Single changes to a helical minibinder against a TonB C-terminal domain-containing protein

The target is a TonB C-terminal domain-containing protein from Flavobacteriaceae.

Target sequence: MRNLIYILIITIFFSCNKKSGELDLCGLGVLKPYYLTGLDYKGGMYAIKEKYKQEYIPVKKGKNSGIVKIRFDVNCKGETGNFEFETYNLNYESTTINNSIVNQTVLIARKLNNWIPGTDDDNESINSFKFLAIKVINGEIKEILPK

Starting binder sequence: MKEVIDAIKSGNLTLKEFAEAVVELYKKNPLLIPKYWPELKSALEKIDPDFDLKNRKNAKEIVKLAKEAVGGDEELAYEVVDQLIFAQEVN

Modelled complex:
């Protein structure tokens, strides 16, 4: 009984969280991490934080503290896709967090549409991957990282 | 795994050995990296107090060393270093 409940919860959770559409990666589809490509956002992290401030609705119930780590790809045109997430408690243990927090923070990340593509050593636009880590305490976003 | 953590705490690692230790933590459980970030930070500072993981040249060097530690698997090296930078940022 208990193992069937865990399997069902994991299956539902995974299905709800894998929302990426098919992203056209440029060239041969090689991805490099944002810290090697110089991937940026128009207005910097301030603009990203303002988007979250405007759209996120605090969640007062359930497990409402922890970290949502959101990973995604950004192609050479600045288009995003292949969103994935993981959730942790504040002691860096895998846990579940109220789905409203996860769904909102991932949805807001999907709406970010002012990416400046990363570049290679020849200044040609290339595919990058990046994470955002959303730290939530008592339903409120406290930090959006990297700073 | 105790031996890897003790080595990190010793403060006697080269940058190569640091990268190897981070790889070993990742292979066991990627969440050990943010969990042991204070020890990892201290070990890195003893190697080079000015080594900033956000510096593109330094990031390239640590990726290279992680790649060597994982037998040339570049994608795995990226995942390891991504977790290290995540650990730095959340602490």
């Amino acid at each position: 009984m208990r193992n069937l409940i865990y399997i069902l919860i994991i299956t539902i959770f995974f299905s709800c969280n894998k929302k990426s559409g098919e992203l056209d990666l440029c060239g041969l589809g090689v991805l490099k991490p944002y810290y090697l490509t110089g991937l940026d956002y128009k207005g910097g992290m301030y603009a990203i934080k303002e988007k979250y401030k405007q759209e996120y609705i605090p969640v007062k119930k359930g497990k409402n503290s922890g970290i949502v780590k959101i990973r995604f790809d950004v192609n050479c045109k600045g288009e995003t896709g292949n969103f994935e997430f993981e959730t942790y408690n504040l002691n860096y243990e895998s846990t579940t967090i109220n789905n409203s927090i996860v769904n909102q923070t991932v949805l807001i990340a999907r709406k970010l549409n002012n990416w400046i593509p990363g570049t290679d050593d020849d200044n040609e636009s290339i595919n990058s991957f990046k994470f955002l880590a959303i730290k939530v305490i008592n339903g409120e976003i406290k930090e959006i990282l990297p700073k | 795994m105790k031996e890897v953590i003790d080595a990190i705490k010793s403060g006697n690692l080269t940058l190569k050995e640091f990268a190897e230790a981070v790889v070993e933590l990742y292979k066991k459980n990627p969440l050990l990296i943010p969990k042991y970030w204070p020890e990892l930070k201290s070990a890195l500072e003893k190697i080079d107090p000015d080594f900033d993981l956000k510096n593109r040249k330094n990031a390239k060097e640590i990726v290279k060393l992680a790649k060597e530690a994982v037998g040339g698997d570049e994608e795995l090296a990226y995942e390891v270093v991504d977790q290290l930078i995540f650990a730095q940022e959340v602490n």

Every structure and every outcome described here comes from computation, and no experiment has yet tested any of them.

The first design carries Glu45Lys, on the binder's third helix. With this change in place, binding to the target is predicted to be about the same as for the starting binder, which stays as the current lead. Neither the glutamate nor the lysine has a steady contact with the target, so even a full reversal of charge has little to act on here.

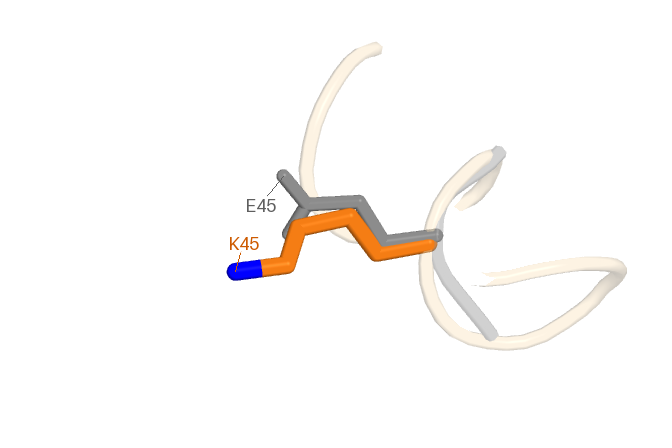
Close-up of Glu45Lys, with the old side chain in gray, the new one in orange and the target in blue; no target residue is close enough to be drawn. Dashes in these pictures mark polar contacts in a single prediction; the text follows the consensus of the predictions, so the two can differ.

Next comes Arg56Lys, on the fourth helix. Set against the current lead, this design is predicted to outperform it, and it becomes the new lead. The arginine side chain hydrogen-bonds to the backbone of the target's Leu36 and Thr119 and packs against Leu36 and Thr37. The lysine keeps only the hydrogen bond to Leu36 and the packing there. Elsewhere, the binder's Glu89 gains a contact with the target's Leu145. Lysine preserves the positive charge, but a shorter list of local contacts does not explain a gain, so the cause remains open.

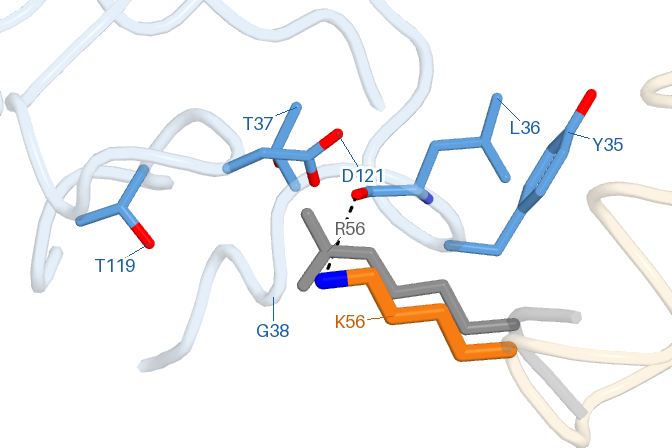
Close-up of Arg56Lys, with the target's Tyr35, Leu36, Thr37, Gly38, Thr119 and Asp121.

Leu40Ile swaps one greasy side chain for another of the same size on the third helix. When introduced into this binder, it is predicted to have no real effect on binding, and the lead is unchanged. Neither residue touches the target steadily. The backbone hydrogen bond from the binder's Asp82 to the target's Tyr35 disappears from the model, yet the predicted binding does not suffer for it.

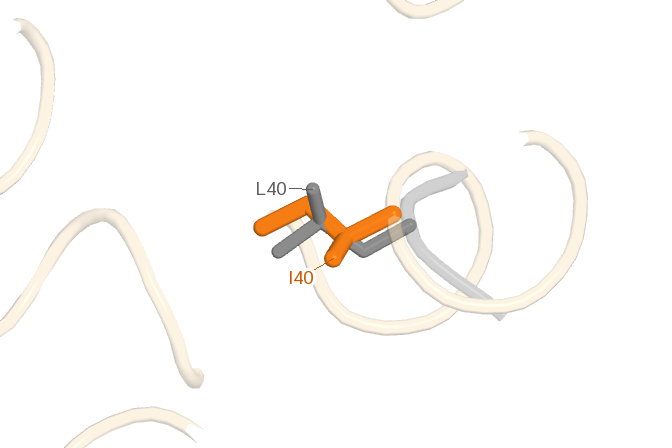
Close-up of Leu40Ile; no target residue is close enough to be drawn.

Pro34Arg replaces a proline on the third helix that rests against the target's Tyr92. The predicted effect on binding is strongly negative, and the lead stays as it was. The arginine still packs against Tyr92, so the loss does not come from missing that residue. What goes is farther off: the hydrogen bonds from the binder's Gln83 to the target's Lys69, from the backbone of Val90 to Lys135, and from Asn91 to Tyr92. A long, charged side chain may sit poorly where a compact, nonpolar one was.

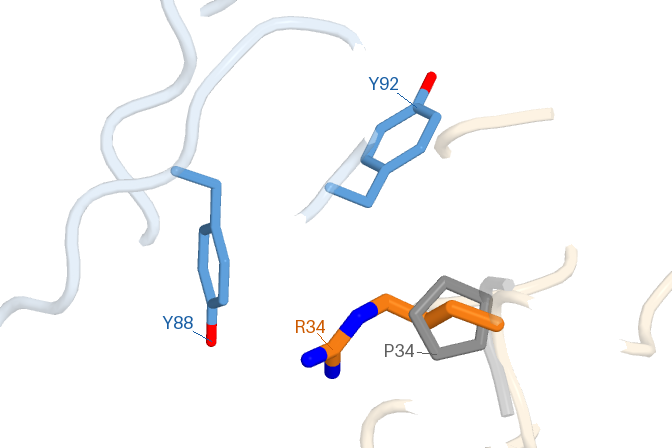
Close-up of Pro34Arg, with the target's Tyr88 and Tyr92.

Pro34Ala tries a small side chain at the same position. Per the model, it probably impairs recognition of the target, though less severely than the arginine did, and it is not carried forward. Alanine also keeps its contact with Tyr92. The backbone hydrogen bonds from Asp82 to Tyr35 and from Val90 to Lys135 are lost. Alanine is nonpolar too, so charge cannot be the whole story; the proline's own shape and stiffness may matter.

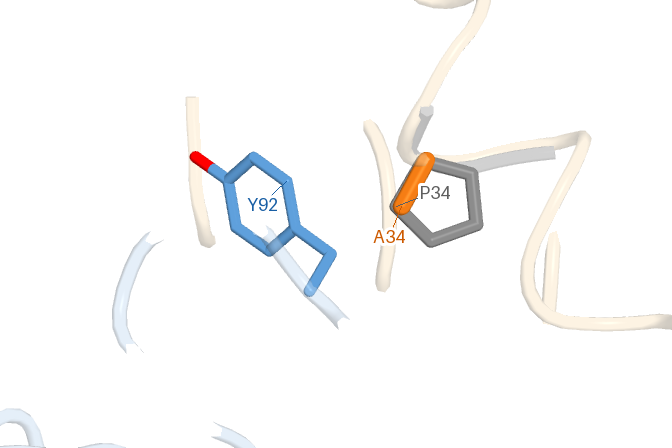
Close-up of Pro34Ala, with the target's Tyr92.

Lys56Met returns to the position changed earlier on the fourth helix. With methionine there, binding is expected to be about the same as for the current lead, which keeps its lysine. The side chain gives up its hydrogen bond to the backbone of Leu36 but still packs against that residue. Methionine is about as long as lysine and has no charge, which suggests that the packing can make up for the lost hydrogen bond.

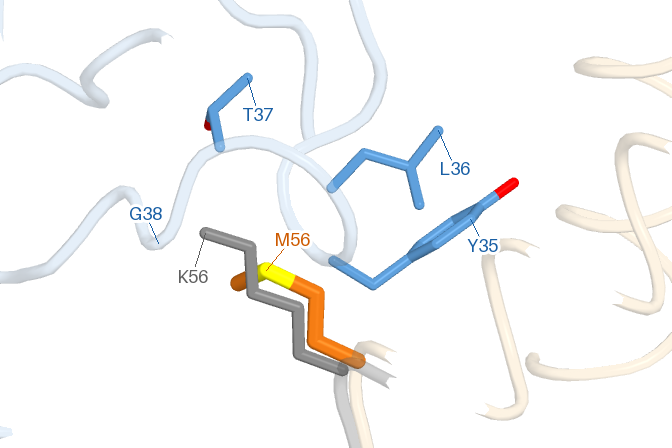
Close-up of Lys56Met, with the target's Tyr35, Leu36, Thr37 and Gly38.

Pro34Ile puts a larger, branched, greasy side chain against Tyr92. This design is predicted to fall far short of the current lead, which stands. The isoleucine does pack against Tyr92, but Val90 loses its backbone hydrogen bond to Lys135, and the neighboring Asn91 loses both its hydrogen bond to Tyr92 and its packing there. Neither added bulk nor added greasiness stands in for proline, which again hints that the ring itself is what suits this spot.

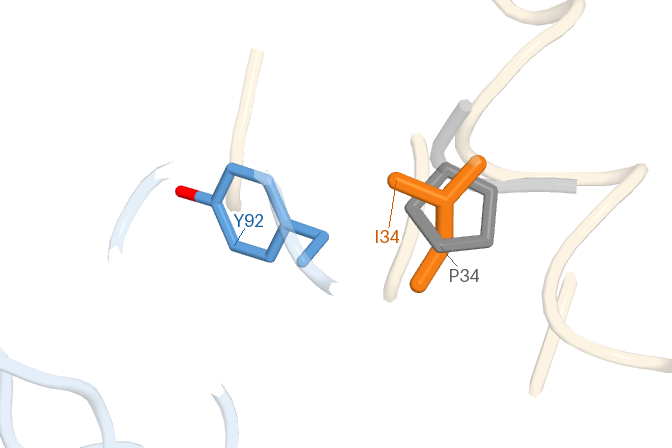
Close-up of Pro34Ile, with the target's Tyr92.

Phe86Ile changes an aromatic residue on the fifth helix. When introduced into this binder, it is predicted to impair binding severely, and the lead is kept. The phenylalanine packs against the target's Ile67, Lys69, Tyr88, Phe131 and Ala133. With isoleucine, the model no longer settles on a trustworthy placement of the binder, so there are no new contacts to compare. The likely reason is that the smaller, non-aromatic side chain cannot fill the space left by the ring.

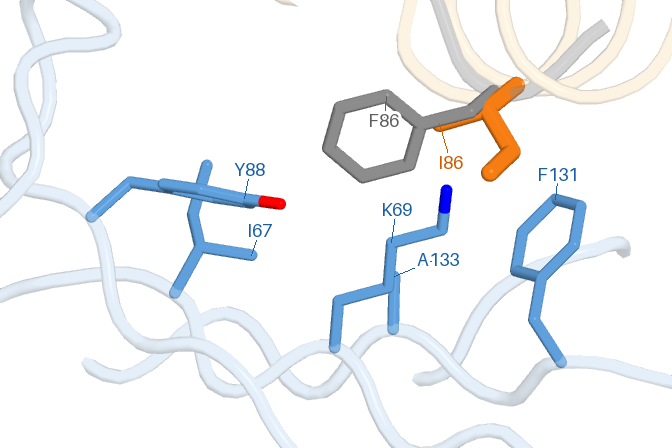
Close-up of Phe86Ile, laid onto the earlier design's pose, with the target's Ile67, Lys69, Tyr88, Phe131 and Ala133.

Phe86Leu tests another greasy, non-aromatic side chain at that position. Its predicted effect on binding is again strongly negative, and the lead does not change. This time the binder is placed, but leucine touches only Phe131 of the five residues that phenylalanine reached. Hydrogen bonds also go from Asp82 to Tyr35, Gln83 to Lys69 and Val90 to Lys135. Greasiness without the size of the ring appears not to be enough.

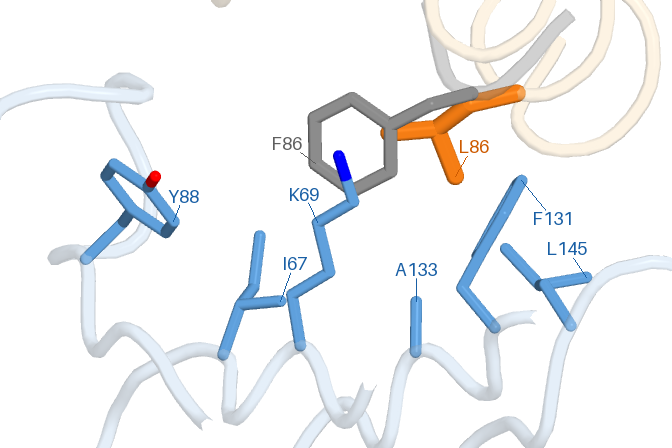
Close-up of Phe86Leu, with the target's Ile67, Lys69, Tyr88, Phe131, Ala133 and Leu145.

Glu89Ile lies near the end of the fifth helix. Per the model, it probably weakens recognition of the target, so the glutamate stays in the lead. That glutamate packs against the target's Leu145 and Pro146, and its side chain hydrogen-bonds to the backbone of Lys147. Isoleucine keeps the packing and adds Phe131, but it cannot make the hydrogen bond. The backbone hydrogen bonds from the binder's Tyr78 and Asp82 to Tyr35 vanish as well. Extra greasy contact does not seem to repay the lost polar one.

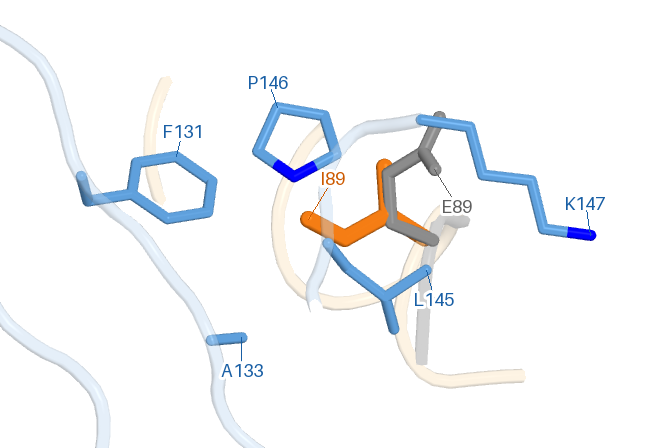
Close-up of Glu89Ile, with the target's Phe131, Ala133, Leu145, Pro146 and Lys147.

Lys60Ser shortens a side chain on the fourth helix. With serine in place, predicted binding is about the same as for the current lead, which is retained. The lysine packs against the target's Leu36 and forms a salt bridge with Asp121; the serine makes only slight contact with Leu36. The salt bridge therefore seems to contribute little overall, perhaps because pairing two charges also means stripping water from both.

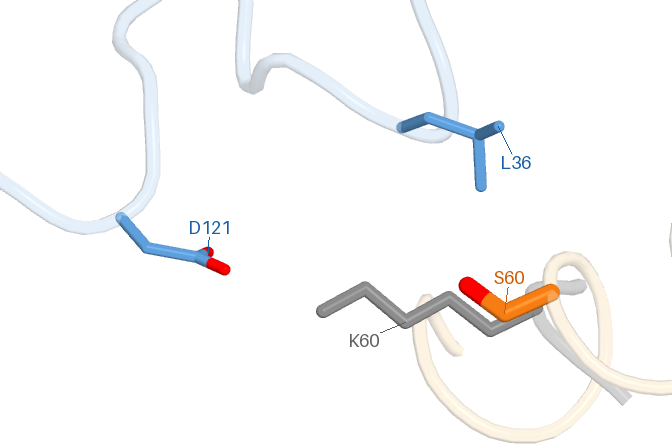
Close-up of Lys60Ser, with the target's Leu36 and Asp121.

Glu89Gly removes the side chain at position 89 altogether. This design is predicted to underperform the current lead, which carries on. Glycine leaves only faint contact with the target's Glu143 and Leu145, and the hydrogen bond to the backbone of Lys147 is gone. Tyr78 gains a hydrogen bond to the target's Lys32, while Ala59 loses its packing on Tyr35 and Val90 its backbone hydrogen bond to Lys135. With no side chain, glycine has little to offer here, and it may also loosen the helix.

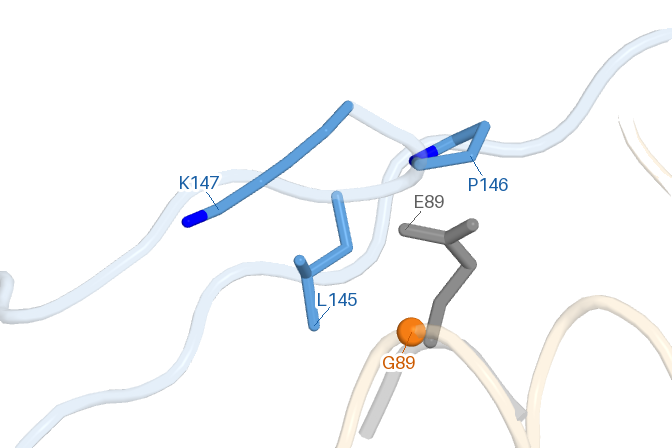
Close-up of Glu89Gly, with the target's Leu145, Pro146 and Lys147.

Leu31Val trims a greasy residue on the third helix. When introduced into this binder, it is predicted to impair binding, and leucine remains in the lead. Leucine packs against the target's Tyr88 and Glu93; valine holds on to Tyr88 only. The shorter side chain probably covers less of the target's surface.

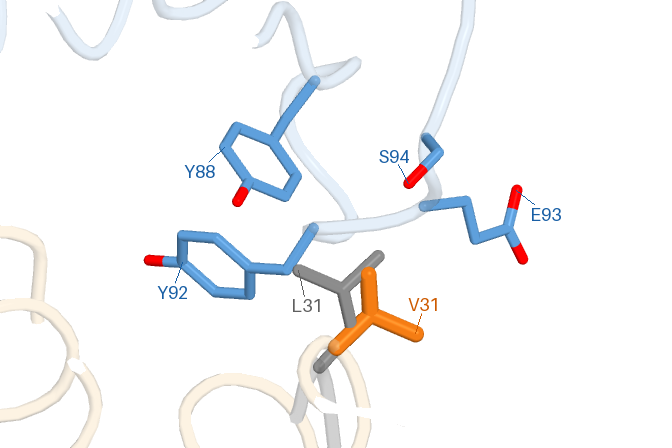
Close-up of Leu31Val, with the target's Tyr88, Tyr92, Glu93 and Ser94.

Asp82Lys reverses the charge at a position in the middle of the fifth helix. The predicted effect on binding is negative, and the lead is unchanged. The aspartate forms a salt bridge with the target's Lys69, packs against Phe131 and hydrogen-bonds through its backbone to Tyr35. The lysine packs against Phe129 and Phe131 but lies close to Lys69 and Arg71, which are also positive. Repulsion between like charges probably outweighs the added packing, along with new contacts from Val63 to Tyr35 and Tyr78 to Lys32.

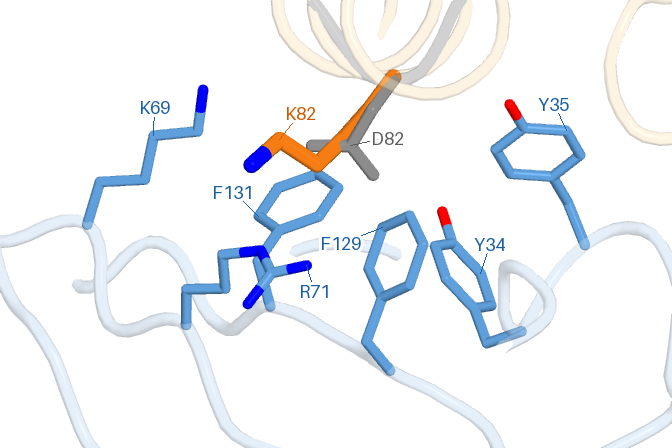
Close-up of Asp82Lys, with the target's Tyr34, Tyr35, Lys69, Arg71, Phe129 and Phe131.

Phe86Tyr keeps the aromatic ring and adds a hydroxyl group. Per the model, it probably impairs recognition of the target, though less than isoleucine or leucine did, and phenylalanine stays. Tyrosine still packs against Lys69, Phe131 and Ala133 but loses Ile67 and Tyr88. The ring seems to preserve part of the fit, while the polar hydroxyl may be unwelcome among mostly greasy neighbors.

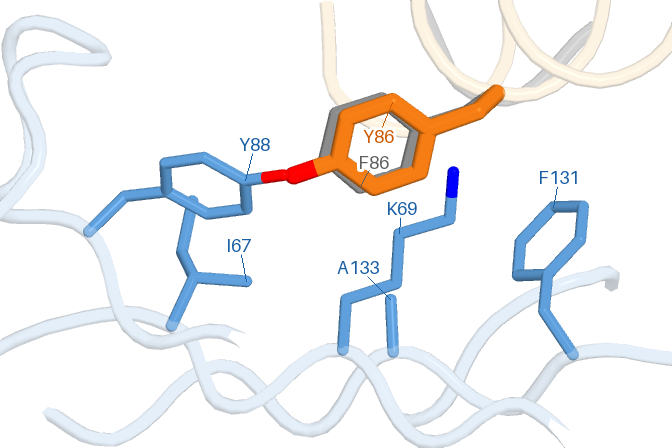
Close-up of Phe86Tyr, with the target's Ile67, Lys69, Tyr88, Phe131 and Ala133.

Glu89Lys reverses the charge near the end of the fifth helix. With it in place, binding is predicted to be weaker than for the current lead, which stays as it is. The lysine still packs against Leu145 and Pro146, but the side-chain hydrogen bond to the backbone of Lys147 is lost. As with isoleucine, keeping the packing does not rescue the design, which points to the glutamate's polar contact as the part that matters.

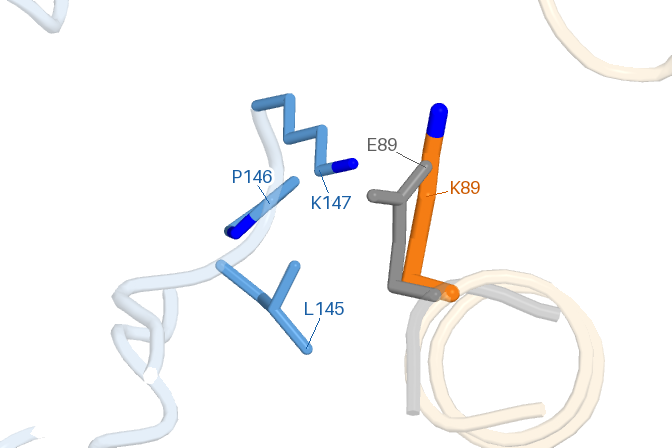
Close-up of Glu89Lys, with the target's Leu145, Pro146 and Lys147.

Lys60Ile puts a greasy, uncharged side chain at position 60. This design is predicted to match the current lead, which is kept. Isoleucine makes only slight contact with Leu36 and cannot pair with Asp121. Since serine and isoleucine both leave the prediction where it was, this position appears tolerant of quite different side chains.

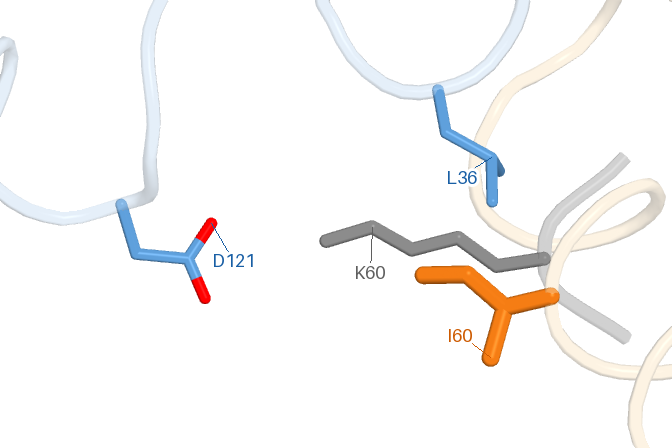
Close-up of Lys60Ile, with the target's Leu36 and Asp121.

Asp82Gln places a neutral, polar side chain at position 82. When introduced into this binder, it is predicted to improve binding by a large margin, and it becomes the new lead. The salt bridge with Lys69 is given up, and glutamine packs against the target's Tyr34, Tyr35, Phe129 and Phe131. Nearby, Val63 now packs against Tyr35, Tyr78 hydrogen-bonds to Lys32, and Glu79 packs against Phe129. Glutamine is longer than aspartate and, unlike lysine, brings no positive charge near Lys69 and Arg71, which probably explains why it fares so differently.

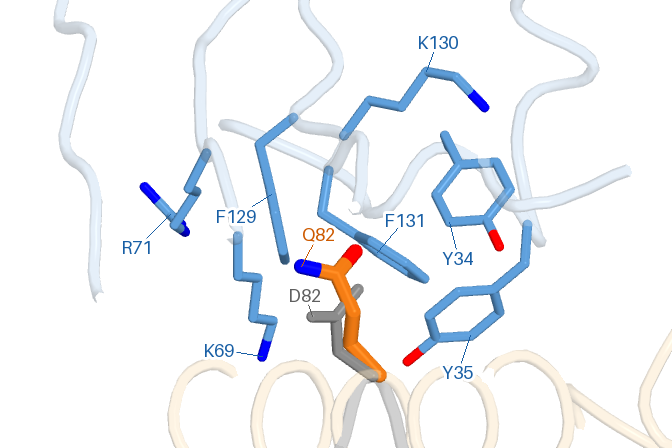
Close-up of Asp82Gln, with the target's Tyr34, Tyr35, Lys69, Arg71, Phe129, Lys130 and Phe131.

The best design overall therefore combines Arg56Lys and Asp82Gln, and it is predicted to bind far better than the starting binder.

Final binder sequence: MKEVIDAIKSGNLTLKEFAEAVVELYKKNPLLIPKYWPELKSALEKIDPDFDLKNKKNAKEIVKLAKEAVGGDEELAYEVVQQLIFAQEVN

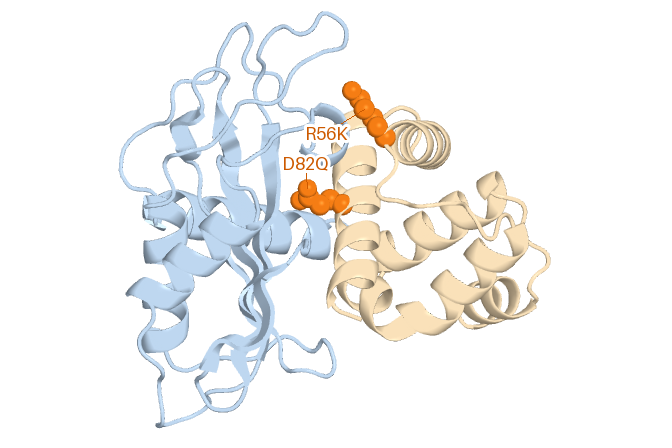
The whole final complex, with the target in pale blue, the binder in pale orange and the side chains that differ from the start shown as orange spheres.

Taken together, the predictions favor a binder that presses its fifth helix against the target's aromatic and greasy surface and supports it with the third and fourth. Position 86 is the most demanding: it wants phenylalanine, since smaller greasy side chains fail badly and even tyrosine costs something. Position 82 favors a side chain long enough to pack among Tyr34, Tyr35, Phe129 and Phe131 but without a positive charge, because Lys69 and Arg71 are close by. Position 89 favors glutamate, whose side chain can both pack and hydrogen-bond to the backbone of Lys147; isoleucine, glycine and lysine all lose that bond and all rank lower.

On the third helix, position 34 favors proline over arginine, alanine and isoleucine. Because all of them still touch Tyr92, the reason is less certain than the preference. Position 31 favors leucine over the shorter valine. On the fourth helix, lysine at position 56 is preferred to arginine, for reasons the contacts do not show, and methionine does equally well. Position 60 accepts lysine, serine or isoleucine, so its salt bridge looks dispensable. Positions 40 and 45, away from the target, tolerated the one change tried at each.

What to avoid, then, is shrinking the aromatic residue at 86, placing positive charge beside Lys69 and Arg71, giving up the glutamate at 89, and replacing the proline at 34. A visible salt bridge is also no guarantee of value: the largest predicted gain came with the loss of one.